# A nanobody against a DUF1413 domain-containing protein

The starting design is a nanobody (VHH) that sits across two helices and an adjoining loop of its target, a DUF1413 domain-containing protein from Eubacteriales. Every structure and outcome described here is a prediction, and none rests on a binding measurement.

Target sequence: MDLLSRAIGRLETLDSNTQFILEDLFTSKEWSNLQNLNQTYSLGRSFKKVVDLNVLSVEALPDNGGTQRYKKI

Starting nanobody: QLQLVETGGGLVKPGGSLRLSCVVSGFTLSSNFMAWVRQAPGKELEWVSSIFDEFGAIYYEDSVKGRFTISTDNAKNTLYLQMSSLKPEDTAVYYCARLETLDDDDVTLHWGQGTQVTVSS

Structure prediction before any mutation:
């Protein structure tokens, strides 16, 4: 199961109107492993592109210069 | 070769129902992120509903929520869209789509030929 599919699947666990960042869709152990493998940037780019296709109930929140924030709709 | 073939469109009166089918081949339906999208004449593609069966995840665009139901029959490699309480604004070509990952962290939708749904008196 690839990382992007896992992130998309984990959205189901979020309640409507929950704000989140990509890291929130993974356990601390999973996220640390992704950081150690230098994979968080690539996954973040792919996930944002799926959100931009507008095929999820997720809104990308306005850029504030930090980590991309999202909202479950 | 990956194929998606949409059927079940037609002419229906407002308030009516239709069930769209999408028969897929070349991939496992339940392990892929699948969607229905539609395009009305002169308009951009509009997302309708998505399903990721492996995770039990189902999503609907607000205007169809409560009226449309997405589902799968994995034994038949078929994705469905059950549409009810149809309105003239639902008139469009409906496409079955599969999320595809590309090189350089890019993604796209891959869709079939579509099936025409016309809701008119």
């Amino acid at each position: 199961m690839d990382l992007l599919s896992r992130a998309i699947g984990r959205l189901e666990t979020l309640d409507s109107n929950t704000q989140f960042i990509l890291e929130d869709l993974f356990t601390s152990k999973e996220w640390s492993n992704l950081q150690n493998l230098n994979q968080t940037y690539s996954l973040g780019r792919s996930f944002k592109k799926v959100v931009d296709l507008n095929v999820l109930s997720v809104e990308a929140l306005p850029d504030n210069g930090g980590t991309q924030r999202y909202k479950k709709i | 070769q990956l194929q998606l073939v949409e059927t079940g469109g037609g002419l229906v009166k407002p308030g009516g129902s239709l069930r769209l089918s999408c028969v897929v081949s070349g991939f496992t339906l339940s392990s892929n992120f699948m969607a229905w999208v539609r395009q009305a004449p002169g308009k951009e593609l509009e997302w309708v509903s998505s399903i990721f069966d492996e995770f039990g995840a189902i999503y609907y665009e607000d205007s169809v929520k409560g009226r449309f139901t997405i589902s799968t029959d994995n034994a038949k490699n078929t994705l469905y869209l059950q549409m009810s309480s149809l309105k003239p604004e639902d008139t469009a070509v409906y496409y079955c789509a599969r999320l595809e990952t590309l090189d350089d962290d890019d993604v796209t939708l891959h869709w079939g030929q579509g099936t025409q749904v016309t809701v008119s008196s």

Residues are numbered sequentially along each chain, not by an antibody scheme. From the binder's CDR2, Phe52 and Phe55 lie on the target's N-terminal helix. Binder Phe33 in CDR1 and Trp47 in the framework cover target Val55 and Leu56 in the loop, while binder Ser50 hydrogen-bonds to that loop's backbone. CDR3 brings a run of aspartates and Val107 to the target helix bearing Arg45 and Lys49.

Each round alters the best design so far, called the reference, and is judged against it.

## CDR3 and the basic helix

Round 1 makes the substitution Asp106Asn, at an aspartate that rests against target Lys49 and forms a salt bridge with it. The variant underperforms in silico. Asparagine finds no lasting partner, and its neighbours lose hydrogen bonds to target Ser42 and Arg45. Since the amide is close to aspartate in shape, charge is probably what steadies this stretch of CDR3.

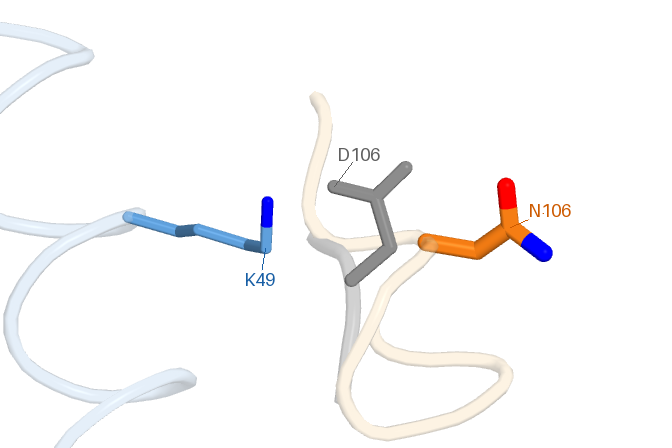
Asp106Asn beside target Lys49, with the old side chain in gray, the new one in orange and the target in blue. Throughout, dashed lines are the polar contacts of just the one model drawn; a bond that most other predictions lack is treated as absent in the text.

In round 2, Thr108Ser trims a residue that only grazes target Leu53. The result is level with the reference, which stays. Serine is equally peripheral, so the methyl group seems dispensable, although binder Leu109 now meets target Leu53 and binder Trp47 gains a hydrogen bond to the target loop.

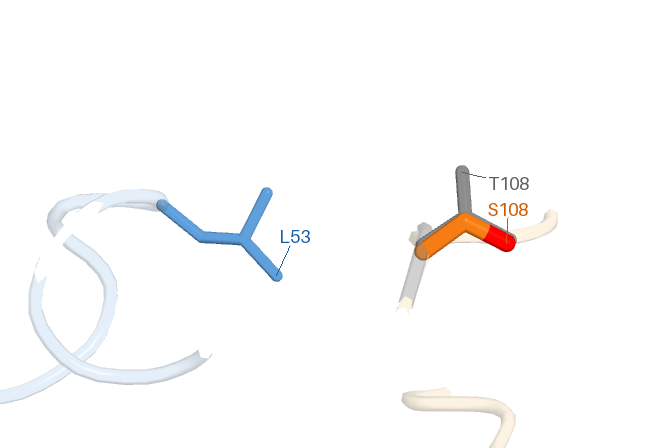
Thr108Ser beside target Leu53.

Round 3 tries Asp105Gly. This aspartate lies against target Ser42 and Arg45, making a hydrogen bond to the first and a salt bridge to the second. Glycine underperforms in silico. Only its backbone hydrogen bond to target Ser46 survives, and binder Asp104 loses its bond to target Arg45. The missing carboxylate is the likely cause, perhaps compounded by a more flexible loop.

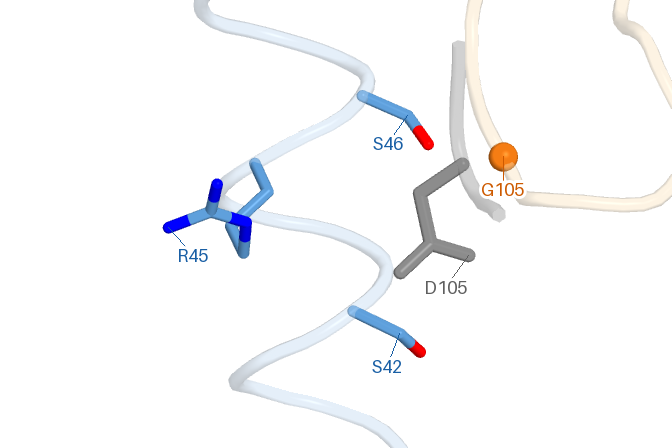
Asp105Gly with target Ser42, Arg45 and Ser46.

## CDR2 and the N-terminal helix

Round 4 introduces Phe55Glu, replacing a ring spread over target Met1, Ser5, Arg6 and Gly9. In silico, it underperforms. Glutamate reaches only Ser5 and Gly9 of these, and binder Phe52 parts from target Ile8. Reduced packing may contribute, as may placing another negative charge beside binder Glu54.

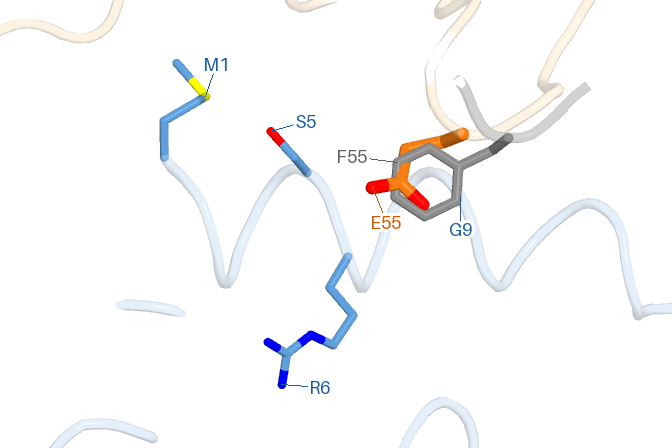
Phe55Glu with target Met1, Ser5, Arg6 and Gly9.

Gly56Lys, in round 5, adds a long, positive side chain where the binder just brushes target Glu12. The variant ties with the reference and is set aside. Lysine makes no salt bridge with the glutamate, a reminder that nearby opposite charges need not pair.

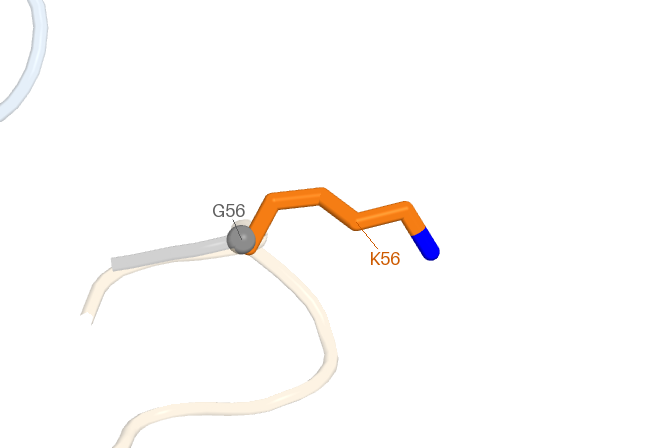
Gly56Lys, with no target residue near enough to be drawn.

Round 6 tests Phe55Met, again at the ring covering target Met1, Ser5, Arg6 and Gly9. Computed performance is about the same, and the reference stands. Methionine keeps all these partners except Arg6, so a flexible nonpolar chain appears an adequate replacement. Binder Phe52 loses target Ile8 here too, so that loss alone is unlikely to explain round 4.

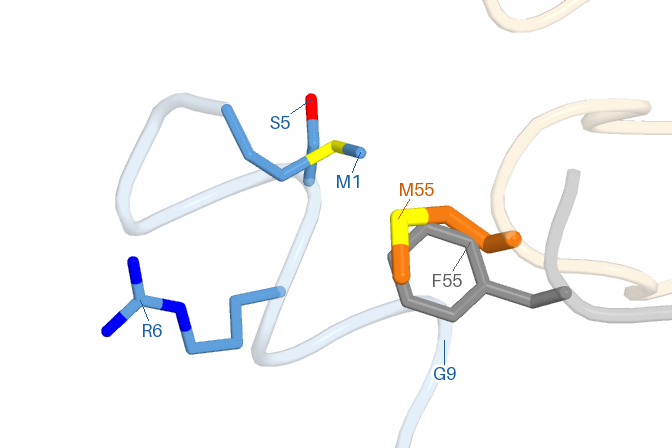
Phe55Met with target Met1, Ser5, Arg6 and Gly9.

In round 7, Phe52Leu replaces the ring lying on target Ser5 and Ile8. This design outperforms the starting one in silico and becomes the reference. Leucine retains both partners, and binder Tyr59 gains contact with target Leu11. A smaller hydrophobic side chain may let CDR2 settle more closely on the helix.

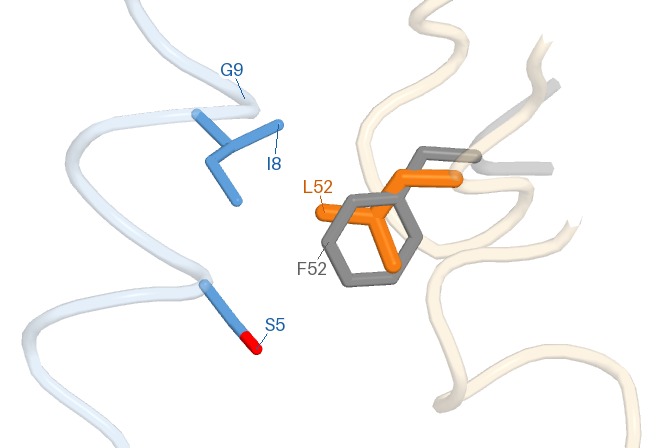
Phe52Leu with target Ser5, Ile8 and Gly9.

Round 8 pairs Ser30Gly, at a CDR1 position without persistent target contact, with Phe55Tyr, where phenylalanine now touches target Ser5, Arg6 and Gly9. The pair makes no appreciable difference and is not kept. Glycine remains unengaged, while tyrosine holds the same partners and adds target Met1. Both seem tolerated, though their separate effects are unknown.

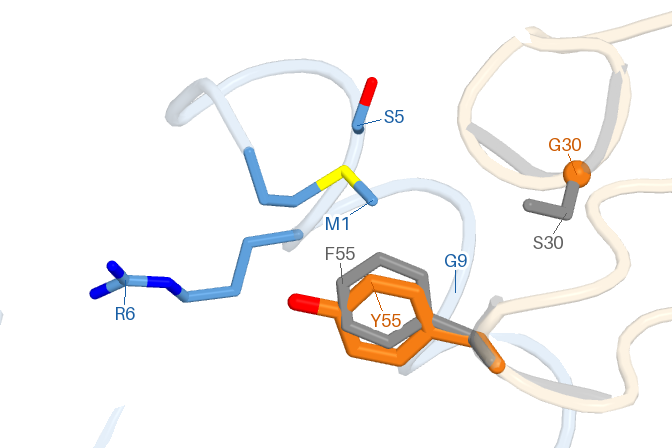
Phe55Tyr and Ser30Gly with target Met1, Ser5, Arg6 and Gly9.

## The hydrophobic patch between helices and loop

Round 9 makes Phe33Leu in CDR1, where the ring contacts target Ile8, Val55 and Leu56. Leucine outperforms in silico and is carried forward with Leu52. It gives up target Val55 but keeps the other two. Binder Trp47 now reaches target Ser57, and target Glu12 gains packing from binder Ala57 and a hydrogen bond to its backbone from binder Tyr59. Less bulk plausibly lets the surrounding surfaces meet.

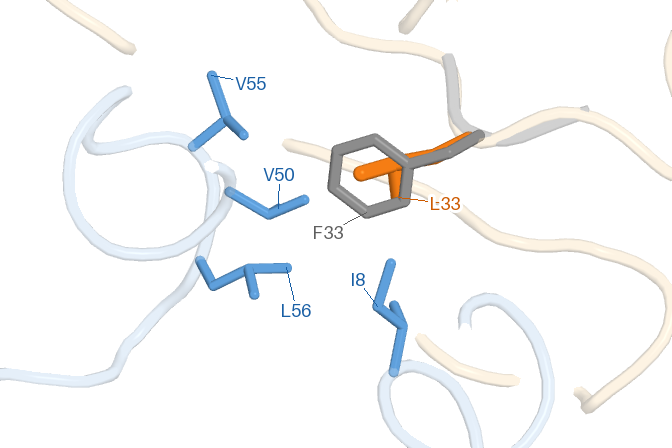
Phe33Leu with target Ile8, Val50, Val55 and Leu56.

Val107Tyr, in round 10, enlarges a CDR3 residue nestled among target Lys49, Val50 and Leu53. The substitution underperforms in silico. On the target, tyrosine keeps Val50 but otherwise shifts to Leu4 and Ser46. Binder Asp104 and Asp105 lose their backbone hydrogen bonds, suggesting that the ring displaces the acidic loop.

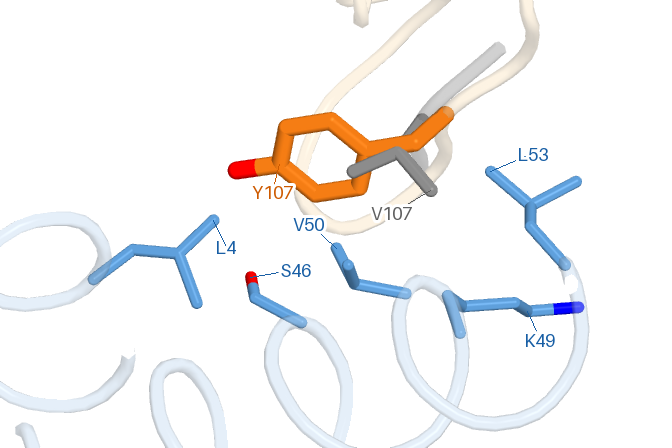
Val107Tyr with target Leu4, Ser46, Lys49, Val50 and Leu53.

Round 11 combines Phe55Tyr and Tyr59Phe. Binder Phe55 lies on target Ser5, Arg6 and Gly9. Binder Tyr59 hydrogen-bonds to the target backbone at Ile8 and Glu12, and touches target Leu11, Glu12, Leu56, Ser57 and Lys72. Together the substitutions outperform the reference in silico, and both are kept.

Position 55 retains its partners, while Phe59 touches only target Leu11, Leu56 and Ser57. The hydroxyl's bonds disappear, but new backbone hydrogen bonds link binder Ile58 to target Glu12 and binder Asp104 to target Lys49, and these may more than compensate. Round 8 hints that Phe55Tyr matters little, but neither substitution is tested alone, so the gain belongs to the pair.

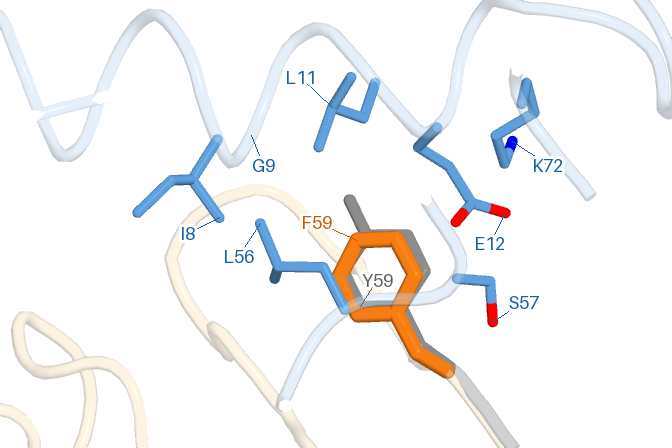
Tyr59Phe with target Ile8, Gly9, Leu11, Glu12, Leu56, Ser57 and Lys72.

In round 12, Leu109Asn alters a CDR3 leucine resting on target Leu53 and Val55. The variant underperforms in silico by a wide margin. Asparagine holds no stable contact, and binder Leu33, Trp47 and Phe59 each lose a partner, despite new packing elsewhere in CDR3. A polar amide probably makes a poor cover for this nonpolar surface, allowing the whole interface to shift.

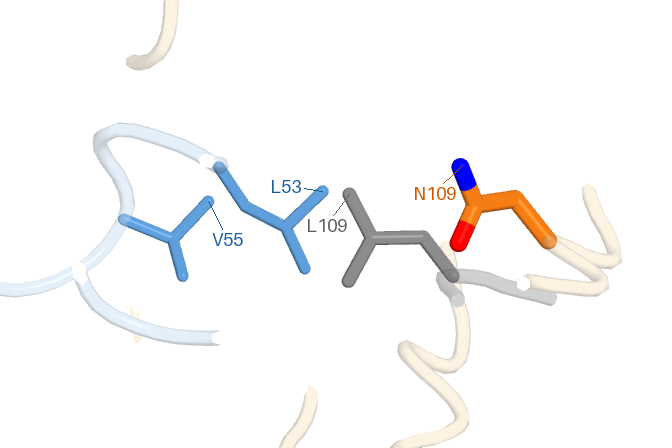
Leu109Asn with target Leu53 and Val55.

## The CDR2 rim

Round 13 joins Glu54Ser, at a residue with no regular target partner, to Tyr55Glu, at the ring on target Ser5, Arg6 and Gly9. The outcome is on a par with the reference, which is retained. Glutamate loses target Arg6, while binder Trp47 and Ala57 pick up target Ser57 and Glu12, respectively. Unlike round 4, this variant avoids adjacent glutamates, which may explain the tolerance, although the rest of the binder has also changed since then.

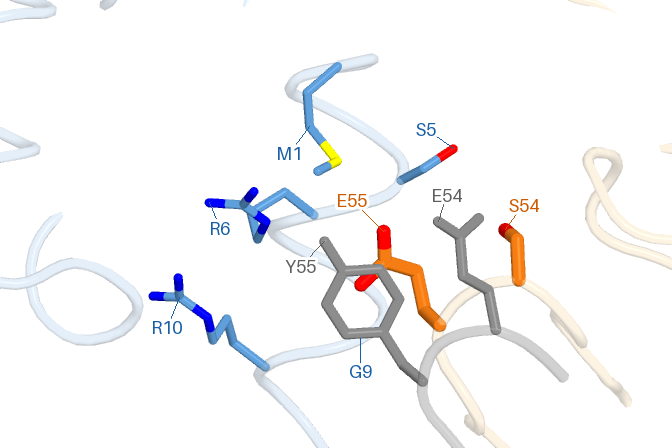
Tyr55Glu and Glu54Ser with target Met1, Ser5, Arg6, Gly9 and Arg10.

Glu54Arg reverses the charge of the same unengaged glutamate in round 14. It neither outperforms nor underperforms in silico and is not adopted. Arginine does form a salt bridge with target Asp2, but at the rim, competition from water and the cost of ordering a long side chain may cancel the benefit.

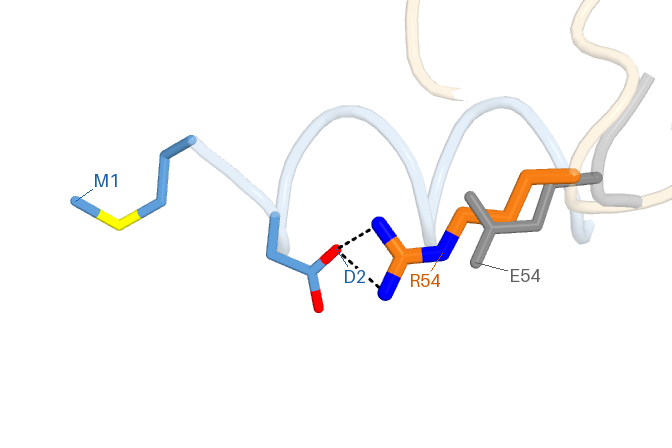
Glu54Arg with target Met1 and Asp2.

## Across the two helices

Round 15 makes Leu52Tyr and Val107Met. The leucine sits on target Ser5 and Ile8, and the valine on target Lys49, Val50 and Leu53. In silico, the combination underperforms severely. Tyrosine hydrogen-bonds to target Ser5 but leaves Ile8, and methionine trades target Leu53 for Leu4 and Ser46. Excess bulk at either site would agree with earlier rounds, but the loss cannot be assigned to one of them.

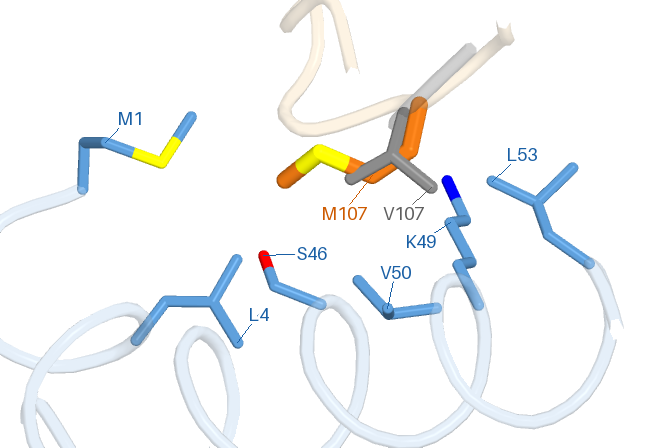
Val107Met with target Met1, Leu4, Ser46, Lys49, Val50 and Leu53.

Leu33Asp and Asp105Ala come together in round 16. The leucine contacts target Ile8 and Leu56, and the aspartate engages target Ser42, Arg45 and Ser46. This variant greatly underperforms in silico. It cannot be placed reliably on the target, so contacts offer no explanation. Putting a charge against a hydrophobic patch and deleting a salt bridge could each contribute.

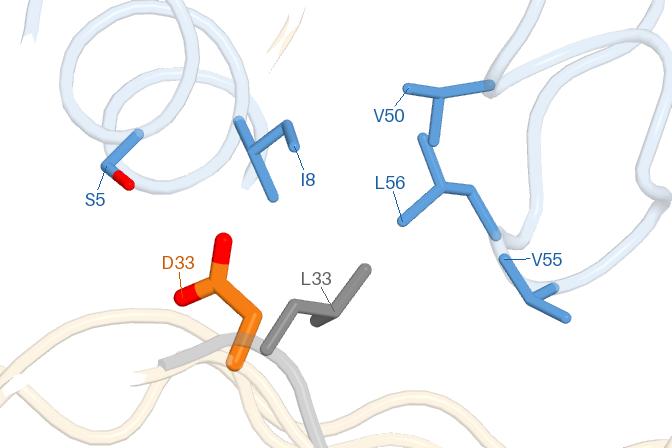
Leu33Asp, with the variant laid onto the reference's pose, beside target Ser5, Ile8, Val50, Val55 and Leu56.

Round 17 applies Leu52Gly to the side chain touching target Ser5 and Ile8. Glycine underperforms heavily in silico. It keeps no sustained contact, binder Leu33 and Tyr55 each lose a partner, and the bond from binder Ile58 to target Glu12 disappears. Taken with round 7, this suggests that the site needs filling, and that leucine is nearer the ideal size than either glycine or phenylalanine.

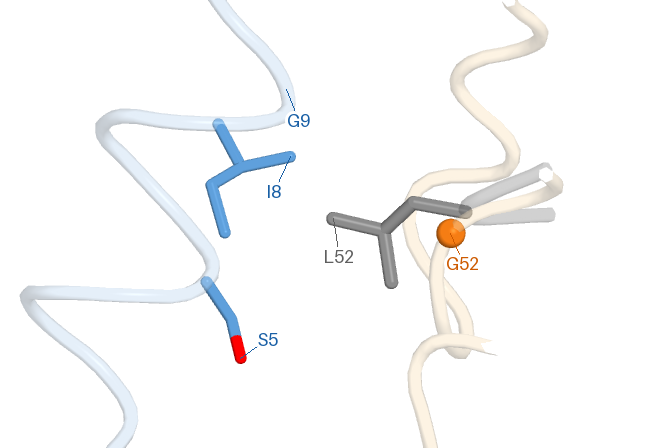
Leu52Gly with target Ser5, Ile8 and Gly9.

## The interface as a whole

The best design is that of round 11, carrying Phe33Leu, Phe52Leu, Phe55Tyr and Tyr59Phe. It far outperforms the starting design in silico, and its interface is predicted with confidence.

Final nanobody: QLQLVETGGGLVKPGGSLRLSCVVSGFTLSSNLMAWVRQAPGKELEWVSSILDEYGAIFYEDSVKGRFTISTDNAKNTLYLQMSSLKPEDTAVYYCARLETLDDDDVTLHWGQGTQVTVSS

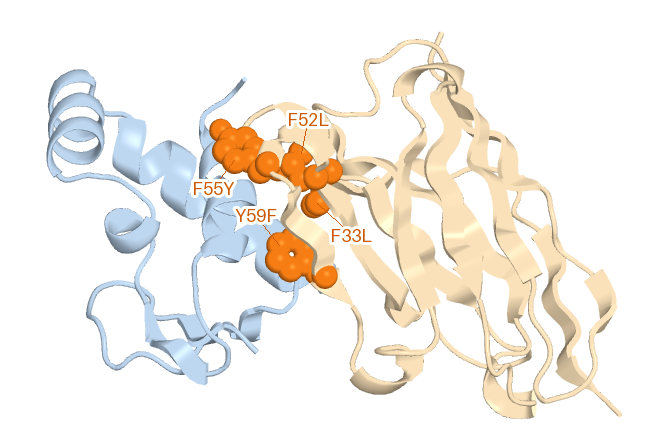
The final complex, with the target in pale blue, the binder in pale orange and the side chains that differ from the start as orange spheres.

The predictions favor a binder with a centre of moderately sized hydrophobic side chains: leucines at 33 and 52 around target Ile8, valine at 107 against target Val50 and Leu53, and leucine at 109 over target Leu53 and Val55. Binder Trp47 and Ser50 hold the target loop, though neither is varied. Aspartates at binder positions 105 and 106 are favored opposite target Arg45 and Lys49.

In CDR2, Tyr55 and Phe59 are favored as a pair, although position 55 accepts several side chains depending on context. The substitutions tried at binder positions 30, 54, 56 and 108 appear to matter little. The predictions argue against aromatic bulk at 33, 52 or 107, an empty site at 52, a polar residue at 109 and removal of either CDR3 salt bridge. More tentatively, they disfavor a charge at 33 and adjacent glutamates at 54 and 55.